Designing an antibody Fv against THEM4

The target was acyl-coenzyme A thioesterase THEM4 from an Armatimonadota bacterium: MRAEFTPSQLHVGYDGVVHGGIIAALIDDALANIWFVRGQEALTAKIEVRFREEVRPGERLLISAHPTGAKAGLMTGRAEVARADGSIVAEGSGFLTVKGLS

The starting Fv (H: marks heavy-chain residues and L: light-chain residues, each numbered sequentially) was: VH: EVQLVESGGGLVQPDGSLRLSCAVSGYSSDYYEVWNWIRQTPGKGLEWVASVFRSGSTVYNPSVKGRITISRDGSKNTFYLQMNSLRAEDTAVYYCAKLDIPDMTIVLDVWGQGTLVTVSS VL: DIQLTQSPSSLSASVGDRVTITCRASKSDRFFGYEGLNWYQQKPGRAPKLLIYAASRLQSGVPSRFSGSGSGTDFTLTISSLQPEDFATYYCQQADDNSITFGQGTKVEIK

Predicted structure:
């Protein structure tokens, strides 16, 4: 799974820096889309996000995610948010459940 | 804080059936609400039996598949273990337990007191 | 698929002794930099109680004399100074794709 996103002034938090919640949302969305492109819906049970660098509006971000397996029936994945030069601005991992299994 | 209480254990004949219940009280649901049955014998130690998710999805130990069903009452904080075609090797103390994910690791952080199931000869 | 082998199966020790217990996993259970090996304490007639998660992290309320270490497939639980309430059976645990697996247990008895 790969995607692009360029934050605008609407995504800014403190001192002209893109809000960490926006970056976390990119990671959460990327993890869920691992299964969406396979025709499955997955709900995040837990994610952990590690913020490595600040992001400014106008920076083109590259988001990637891949499955890493399962643990005790929860699906697992990893995701990264990088700049065009390859520098990693954030990374995350998650446990997800399949949607609709009531 | 979450509390789990098992019930329904007892003496049962071979090839018989028994239904165990786990009553959940205290803290209510979140995204990774996963409930488990674990059984314990002197010979096999601790053995995971089955899990049920908040969604109703289930996962089973292959050793019990086809004979044992885990389920959840969606209107109550209760989940069940239905055991059919019981054998001597199913004699054990049965615990229910809650799954948690501290630091991205899978643990069983809350356990009930256990209920004894004895399959007599 | 995972097998966890604990050593020793049992040991006798005196109050104040340093005790070490090992757990060898048939494969690594590392995720996002965390080791997925956990330790439980069980006293007779009681349910297991979580002591250590992620190989080395103490569960809330667990005394600091308990510590965990190791990585990959080899892990150790240490009790730095054994207390009377520490005589119990200890289990390691990991998760696989669709399973939860425990070691066979190590019984710590009073000498």
């Amino acid at each position: 799974m790969r995607a692009e996103f360029t934050p605008s002034q609407l995504h800014v938090g403190y001192d002209g820096v893109v809000h960490g919640g926006i970056i976390a949302a990119l990671i959460d969305d990327a993890l869920a889309n691992i299964w969406f492109v396979r025709g499955q819906e997955a709900l995040t049970a837990k994610i952990e996000v590690r913020f490595r660098e600040e992001v400014r509006p106008g920076e083109r971000l590259l988001i990637s995610a891949h499955p890493t397996g399962a643990k005790a029936g929860l699906m697992t994945g990893r995701a990264e948010v990088a700049r065009a030069d390859g520098s990693i601005v954030a990374e995350g991992s998650g446990f997800l459940t399949v949607k609709g299994l009531s | 804080e979450v509390q789990l209480v098992e019930s329904g254990g007892g003496l049962v004949q071979p090839d018989g059936s028994l239904r165990l219940s786990c009553a959940v009280s205290g803290y209510s649901s979140d995204y990774y609400e996963v409930w488990n049955w674990i059984r314990q014998t002197p010979g096999k130690g601790l053995e995971w039996v089955a899990s049920v998710f908040r969604s109703g999805s289930t996962v089973y130990n292959p050793s019990v598949k086809g004979r044992i069903t885990i389920s959840r009452d969606g209107s109550k904080n209760t989940f069940y273990l239905q055991m059919n075609s019981l054998r001597a090797e199913d004699t054990a103390v049965y615990y229910c337990a809650k799954l948690d994910i501290p630091d991205m690791t899978i643990v069983l952080d809350v356990w009930g007191q256990g209920t004894l199931v004895t399959v007599s000869s | 698929d995972i097998q966890l082998t604990q050593s020793p199966s049992s040991l006798s020790a005196s109050v104040g002794d340093r005790v070490t217990i090992t757990c060898r996993a048939s494969k690594s259970d590392r995720f996002f930099g965390y080791e997925g090996l956990n330790w439980y304490q069980q006293k007779p007639g009681r349910a297991p109680k979580l002591l250590i998660y992620a190989a080395s992290r103490l569960q809330s309320g667990v005394p600091s004399r308990f510590s965990g270490s190791g990585s990959g497939t080899d892990f150790t639980l240490t009790i730095s100074s054994l207390q009377p309430e520490d005589f119990a059976t200890y289990y390691c645990q990991q998760a696989d794709d669709n399973s939860i697996t425990f070691g066979q247990g190590t019984k710590v008895e009073i000498k």

All structures and binding effects described here were computed rather than measured, and may be mistaken.

Mutant 1. H:Met104Val/H:Ile106Lys was predicted to bind far worse than the starting design, the initial baseline. In CDR-H3, H:Met104 had lain across target Lys46, Glu48, Ser93, Gly94 and Phe95, while H:Ile106 had met Lys71 and Phe95. The mutant could not be placed reliably, so its contacts were unknown. Valine may have been too short to cover the strands, and lysine would have brought positive charge near target Lys71.

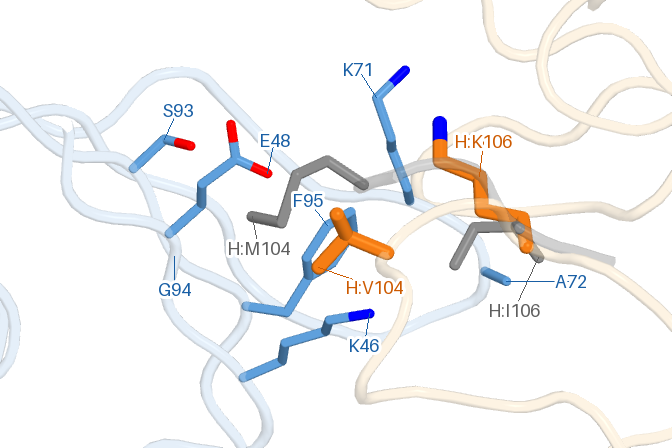
H:Met104Val/H:Ile106Lys overlaid on the baseline pose near target Lys46, Lys71 and Phe95, with old side chains gray, new ones orange and target residues blue. Here and below, any dashes link polar atoms that lie close in one sampled model; the text goes by what most predictions agree on, which may be fewer bonds.

Mutant 2. H:Phe53Ser/L:Phe32Tyr scored below the baseline. H:Phe53, in CDR-H2, had rested against target Gly73, Leu74 and Thr97. L:Phe32, in CDR-L1, had covered Glu48, Arg50, Arg78 and Glu91 through Ser93, with a backbone hydrogen bond to Arg50. The new pose was uncertain, but serine would have given up most of one ring's packing, and tyrosine would have needed room for a hydroxyl on the other.

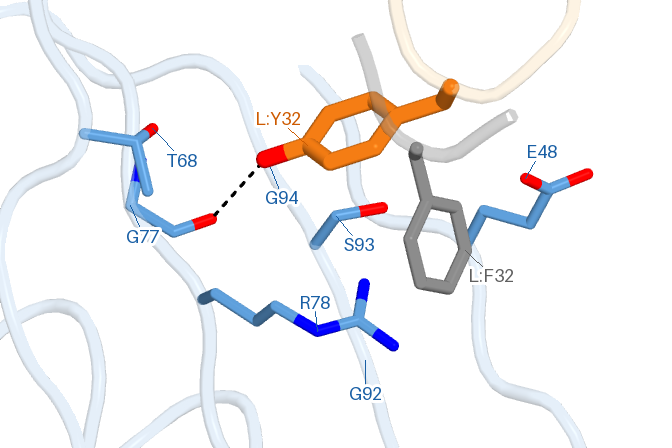
L:Phe32Tyr with target Glu48, Arg78, Gly92 and Ser93.

Mutant 3. H:Ser57Arg/L:Asp29Gln was expected to reduce affinity sharply. H:Ser57 had only grazed target Ser102, whereas L:Asp29 had formed a salt bridge with Lys71. No dependable model of the complex emerged. Neutral glutamine could not have kept that charge pairing, and the added arginine may have been unwelcome on a lysine-rich surface.

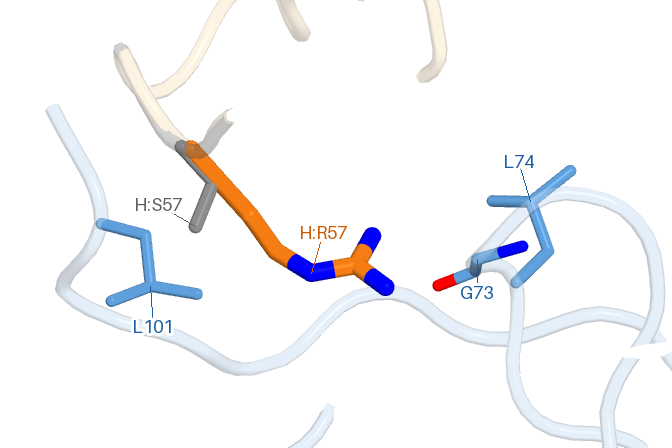
H:Ser57Arg overlaid on the baseline pose near target Gly73, Leu74 and Leu101.

Mutant 4. With H:Ser55Asn/H:Val59Ser/H:Met104Phe, predicted binding became much worse. In CDR-H2, H:Ser55 had made no consistent contact and H:Val59 had just brushed target Gly73, so H:Met104 had the most to lose. A rigid ring may have followed the strand surface less well than flexible methionine, although three replacements and an unreliable pose left this unproven.

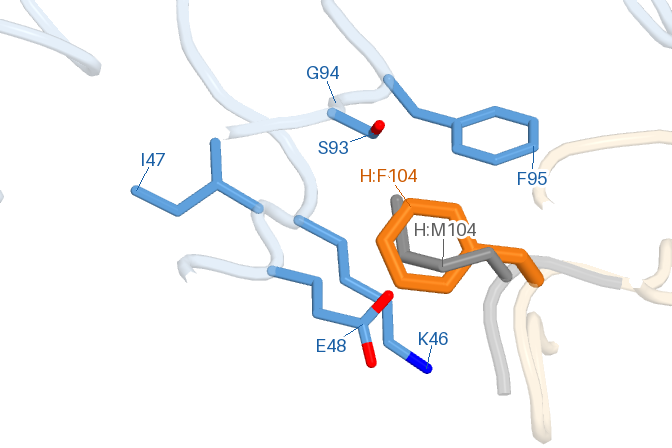
H:Met104Phe with target Lys46, Glu48 and Phe95.

Mutant 5. H:Ser55Trp/H:Met104Lys/L:Asp29Trp scored far below the baseline. Its position on the target was unresolved. Lysine resembled methionine in shape, but would have carried a charge into the packing site beside target Lys46 and Phe95. The light-chain tryptophan also ruled out the salt bridge to Lys71, while the heavy-chain one added bulk where serine had made no lasting contact.

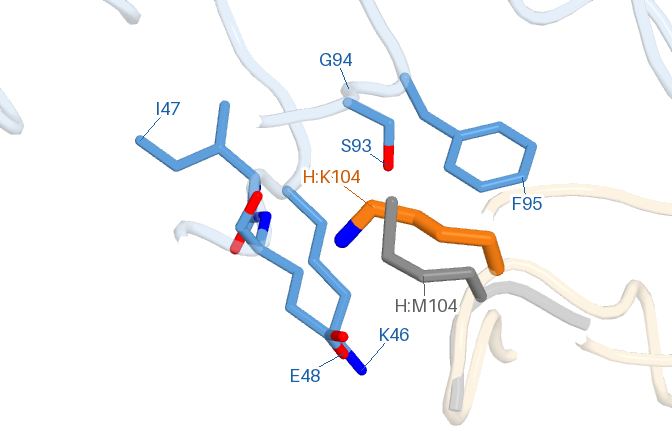
H:Met104Lys overlaid on the baseline pose near target Lys46, Glu48 and Phe95.

Mutant 6. H:Pro102Ile/L:Ala95Gly was predicted to bind much worse. H:Pro102, in CDR-H3, had only skimmed target Lys46, and L:Ala95, in CDR-L3, had been equally marginal at Ala72. The mutant gave no trustworthy pose, and such light contacts did not explain the loss. One possibility was that glycine made CDR-L3 too flexible.

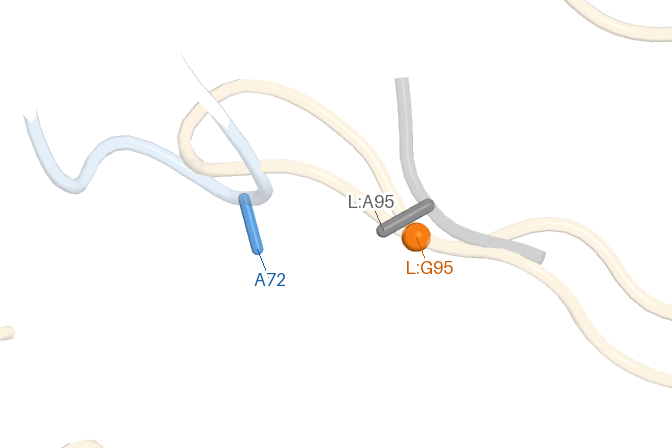
L:Ala95Gly overlaid on the baseline pose beside target Ala72.

Mutant 7. L:Phe31Tyr/L:Asp96Tyr was expected to reduce affinity greatly. L:Phe31 had packed against target Lys71, Thr76, Ser93 and Phe95, and L:Asp96 had made a backbone-to-backbone hydrogen bond with Ala72. The new arrangement could not be determined. Both replacements enlarged a side chain and may have crowded the interface, and the second also removed a negative charge.

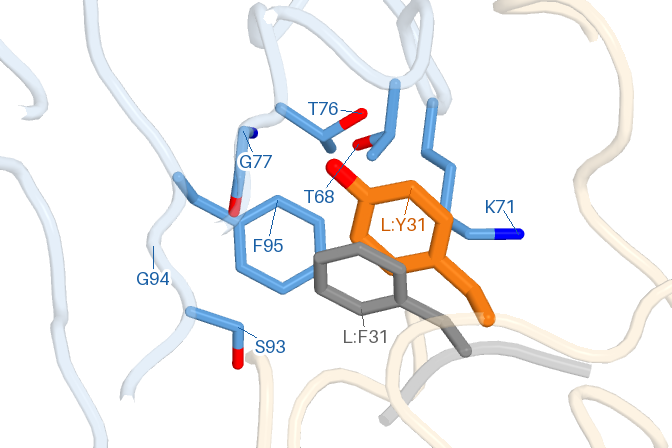
L:Phe31Tyr overlaid on the baseline pose near target Lys71, Thr76, Ser93 and Phe95.

Mutant 8. For H:Phe53Asn/L:Asp97Phe, the score fell well below the baseline. Small, polar asparagine was probably a poor substitute for the ring that had lain against target Leu74. L:Asp97 had hydrogen-bonded through its backbone to the backbone of target Ala72 and Gly73. Such bonds need no particular side chain, but phenylalanine might have distorted the loop presenting them. The pose was too uncertain to tell.

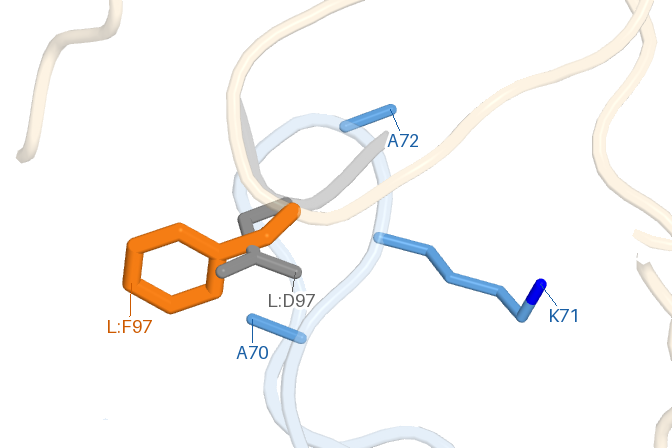
L:Asp97Phe with target Ala70, Lys71 and Ala72.

Mutant 9. L:Phe32Ile/L:Asp97Tyr was predicted to bind far worse. Although no reliable complex was obtained, branched isoleucine seemed unlikely to reproduce the flat cover that L:Phe32 had given target Gly92 and its neighbors. Tyrosine again put a ring in place of L:Asp97, beside the Ala72–Gly73 loop. Either replacement could have been responsible.

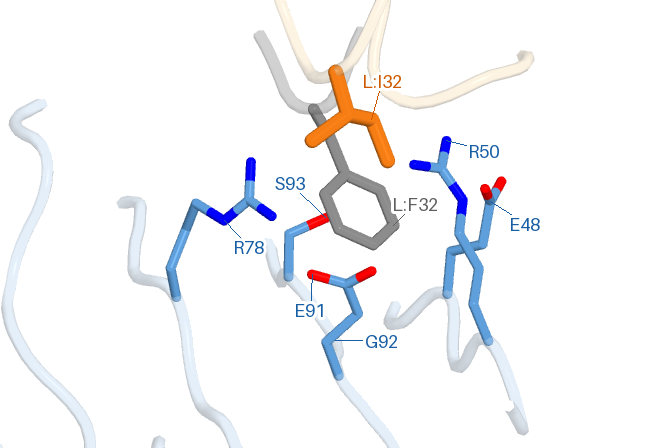
L:Phe32Ile overlaid on the baseline pose near target Glu48, Arg50, Arg78 and Gly92.

Mutant 10. A large reduction in affinity was expected from H:Ser55Thr/L:Ala95Leu/L:Ser99Asn. H:Ser55 had lacked a regular partner, and both light-chain residues had sat at the fringe of target Ala72. These contacts offered little explanation, and the mutant's placement was doubtful. Larger side chains may have disturbed the shape of CDR-L3.

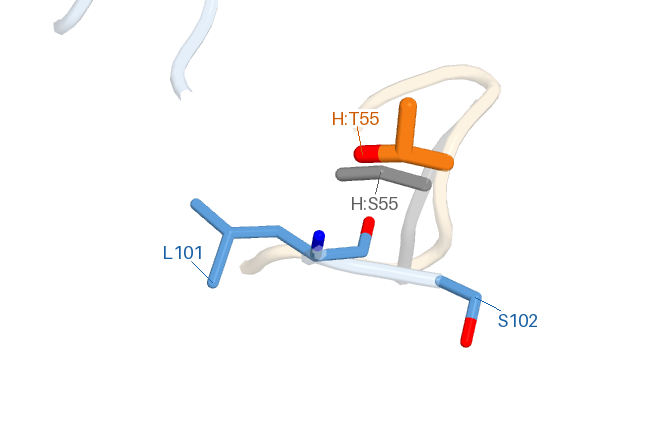
H:Ser55Thr overlaid on the baseline pose near target Leu101 and Ser102.

Mutant 11. H:Ser55Arg/L:Ala95Gly also scored far below the baseline. Neither original residue had engaged the target much, and no convincing pose was found. L:Ala95Gly had now appeared in two poor mutants, which suggested a role for the alanine in loop shape, although arginine's size or charge could also have hurt.

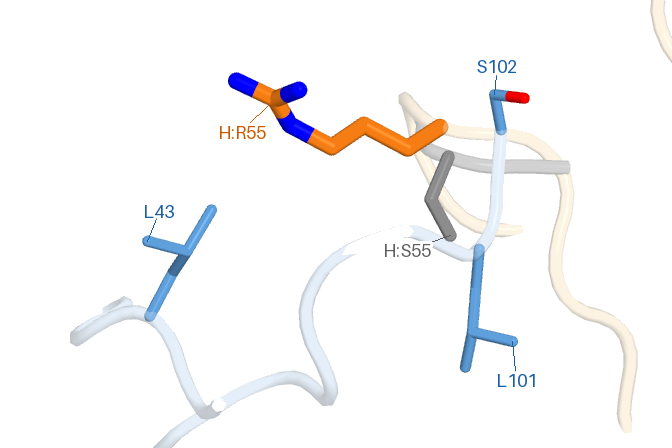
H:Ser55Arg overlaid on the baseline pose near target Leu43, Leu101 and Ser102.

Mutant 12. H:Asp103Pro/L:Ile100Thr was predicted to bind considerably worse. H:Asp103 had made glancing contact with target Lys46, and L:Ile100 had packed against Ala72. With no credible pose, the cause remained an inference. Proline removed a negative charge near a lysine and would have constrained the backbone just before H:Met104, while threonine offered less nonpolar surface than isoleucine.

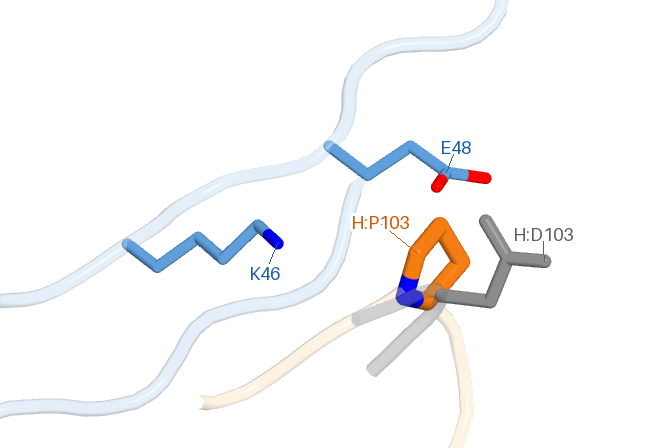
H:Asp103Pro overlaid on the baseline pose near target Lys46 and Glu48.

Mutant 13. H:Tyr31Ile/H:Ser57Asn was predicted to bind better and became the baseline. In CDR-H1, H:Tyr31 had brushed target Thr44 and Ala45, and isoleucine kept only the light contact with Thr44. Where H:Ser57 had merely grazed Ser102, asparagine formed a hydrogen bond to the backbone of target Val98. The amide's longer reach plausibly helped, but the two replacements were not tested separately.

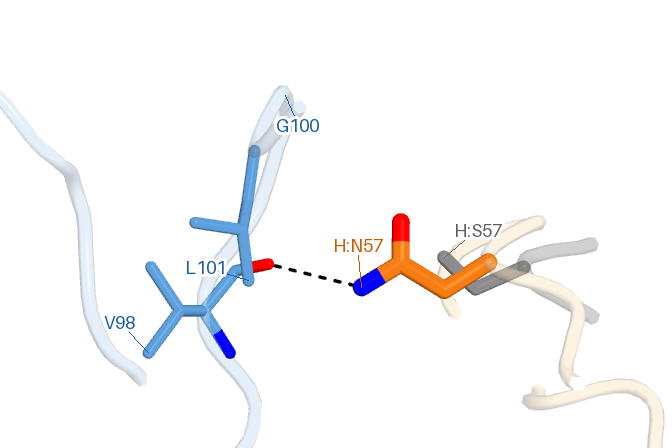
H:Ser57Asn with target Val98, Gly100 and Leu101.

Mutant 14. H:Pro102Arg/L:Asp96Gly was expected to enhance affinity, and both replacements were carried forward. Arginine made no persistent contact where proline had skimmed target Lys46, and glycine kept the backbone hydrogen bond to Ala72. The gains appeared elsewhere: H:Ile31 met target Leu43, H:Asn57 added a hydrogen bond to the Leu101 backbone, and H:Ile101 reached Leu74, although H:Met104 lost its packing against Lys46. This suggested an indirect benefit, with the loops settling differently against the target.

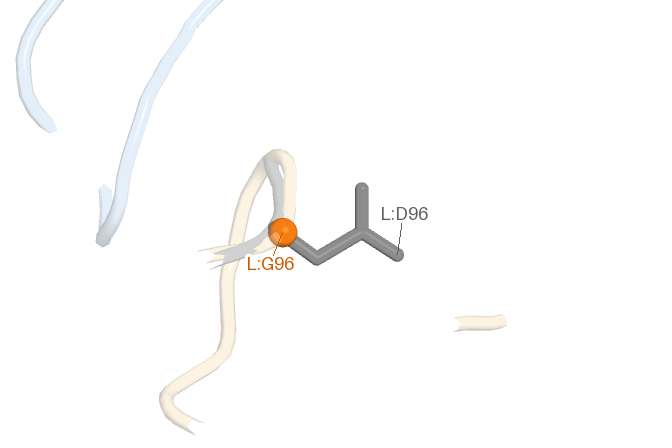
L:Asp96Gly, with no target residue close enough to be drawn.

Mutant 15. H:Val59Leu/L:Phe31Glu scored about level with the baseline and was not kept. Leucine packed against target Ser102, where valine had only brushed Gly73. Glutamate gave up the ring's contacts with Thr76, Ser93 and Phe95, but stayed against Lys71 and hydrogen-bonded to Thr68. H:Met104 regained Lys46, while H:Ile106 lost a contact with Ala72, and L:Phe32 lost its Glu48 packing and its backbone bond to Arg50. Gains and losses apparently canceled.

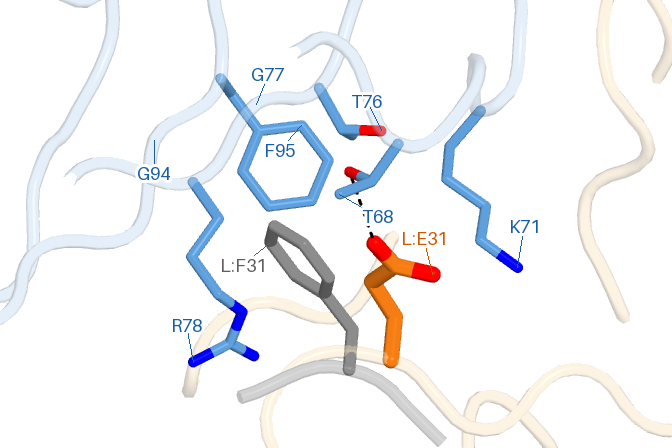
L:Phe31Glu with target Thr68, Lys71, Thr76 and Phe95.

Mutant 16. H:Ile101Val/L:Asn98Thr was predicted to bind worse. In CDR-H3, valine preserved isoleucine's backbone hydrogen bond to target Lys46 and its packing against Lys46 and Phe95, but no longer reached Leu74. L:Thr98 stayed at the edge of Ala72 and Gly73, as asparagine had. The likelier cause was therefore the single carbon lost from a hydrophobic contact.

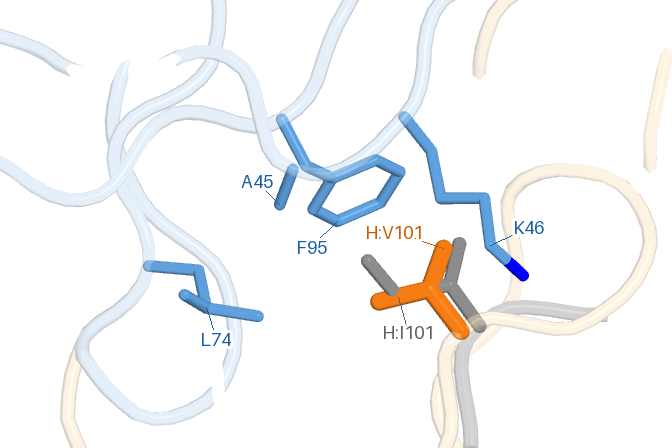
H:Ile101Val with target Ala45, Lys46, Leu74 and Phe95.

Mutant 17. H:Asn57Leu/H:Ile101Thr scored far below the baseline. The complex could not be modeled with confidence. Leucine lacked a polar group to continue asparagine's hydrogen bonds with the backbone of target Val98 and Leu101. Threonine was as short as valine and also polar, so it was probably a poorer partner still for Leu74 and Phe95.

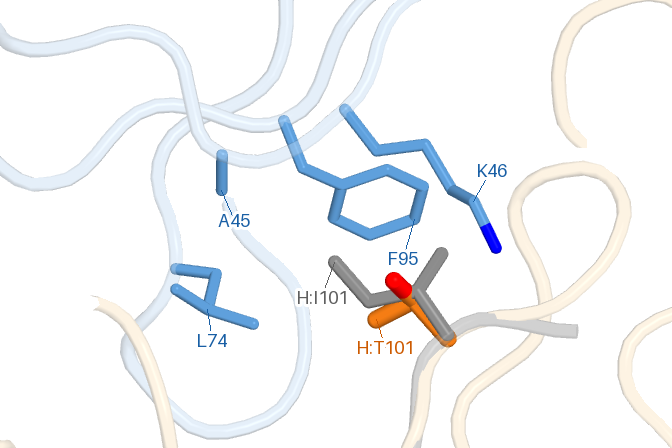
H:Ile101Thr overlaid on the baseline pose near target Lys46, Leu74 and Phe95.

Mutant 18. H:Ile31Ser/H:Ser55Asp/L:Phe31Glu was predicted to bind better and replaced the baseline. H:Ser31 traded isoleucine's packing against target Leu43 for faint contacts with Thr44 and Ala45. H:Asp55 lay against Lys99, where serine had had no steady partner. L:Glu31 replaced the ring's broad packing with hydrogen bonds to Thr68 and Ser93, remaining against Lys71. Two acids beside target lysines may have improved charge complementarity, although neither formed a salt bridge. The gain came even though H:Asn57 lost both hydrogen bonds to the target backbone, and no single replacement could be credited.

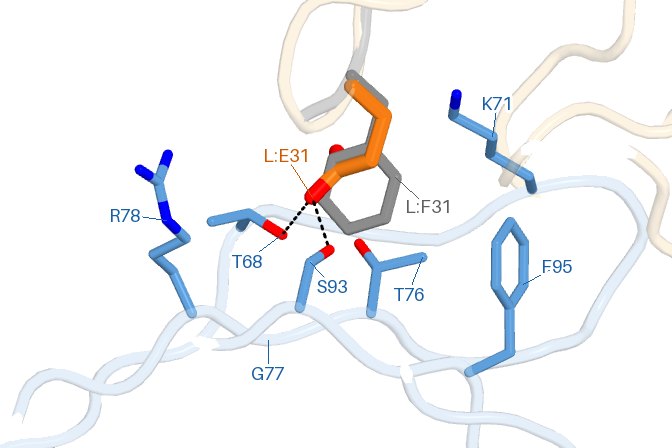
L:Phe31Glu with target Thr68, Lys71, Ser93 and Phe95.

Mutant 18 was the best design overall, with a confidently modeled interface and far better predicted binding than the start. It carried H:Tyr31Ser/H:Ser55Asp/H:Ser57Asn/H:Pro102Arg/L:Phe31Glu/L:Asp96Gly.

Its sequence was: VH: EVQLVESGGGLVQPDGSLRLSCAVSGYSSDSYEVWNWIRQTPGKGLEWVASVFRDGNTVYNPSVKGRITISRDGSKNTFYLQMNSLRAEDTAVYYCAKLDIRDMTIVLDVWGQGTLVTVSS VL: DIQLTQSPSSLSASVGDRVTITCRASKSDREFGYEGLNWYQQKPGRAPKLLIYAASRLQSGVPSRFSGSGSGTDFTLTISSLQPEDFATYYCQQAGDNSITFGQGTKVEIK

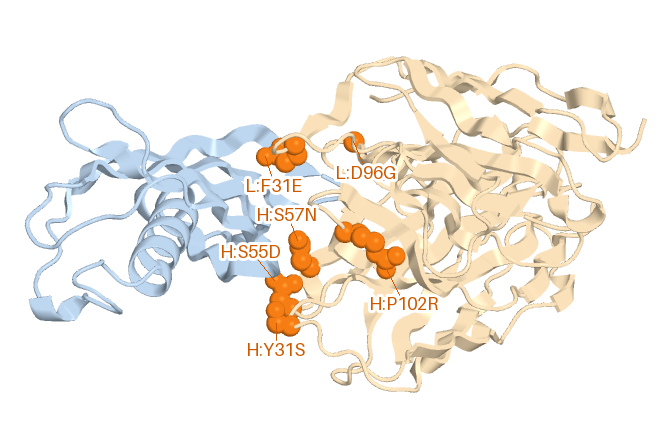
The whole final complex, with the target pale blue, the binder pale orange and side chains differing from the start as orange spheres.

For this target, the predictions favored nonpolar cover over the strands, supplied by side chains of well-matched shape. H:Ile101, H:Met104 and H:Ile106 converged on target Phe95, with H:Ile101 also reaching Leu74 and hydrogen-bonding through its backbone to Lys46. H:Phe53 covered Gly73 and Leu74, and L:Phe32 covered the patch between Glu48, Arg50 and Arg78. L:Tyr34 added a hydrogen bond to Glu48.

Around that core, the predictions favored acids near target lysines: L:Asp29 and L:Glu31 at Lys71, and H:Asp55 at Lys99. The target's Ala72–Gly73 loop was held by backbone hydrogen bonds from L:Gly96 and L:Asp97 and by packing from L:Ile100.

The changes to avoid, by the same predictions, were shortening H:Ile101, replacing H:Met104 or either of those phenylalanines, removing the charge of L:Asp29, altering L:Ala95, and putting aromatic rings in place of L:Gly96 or L:Asp97. Because every mutant combined replacements, each of these preferences remained an inference.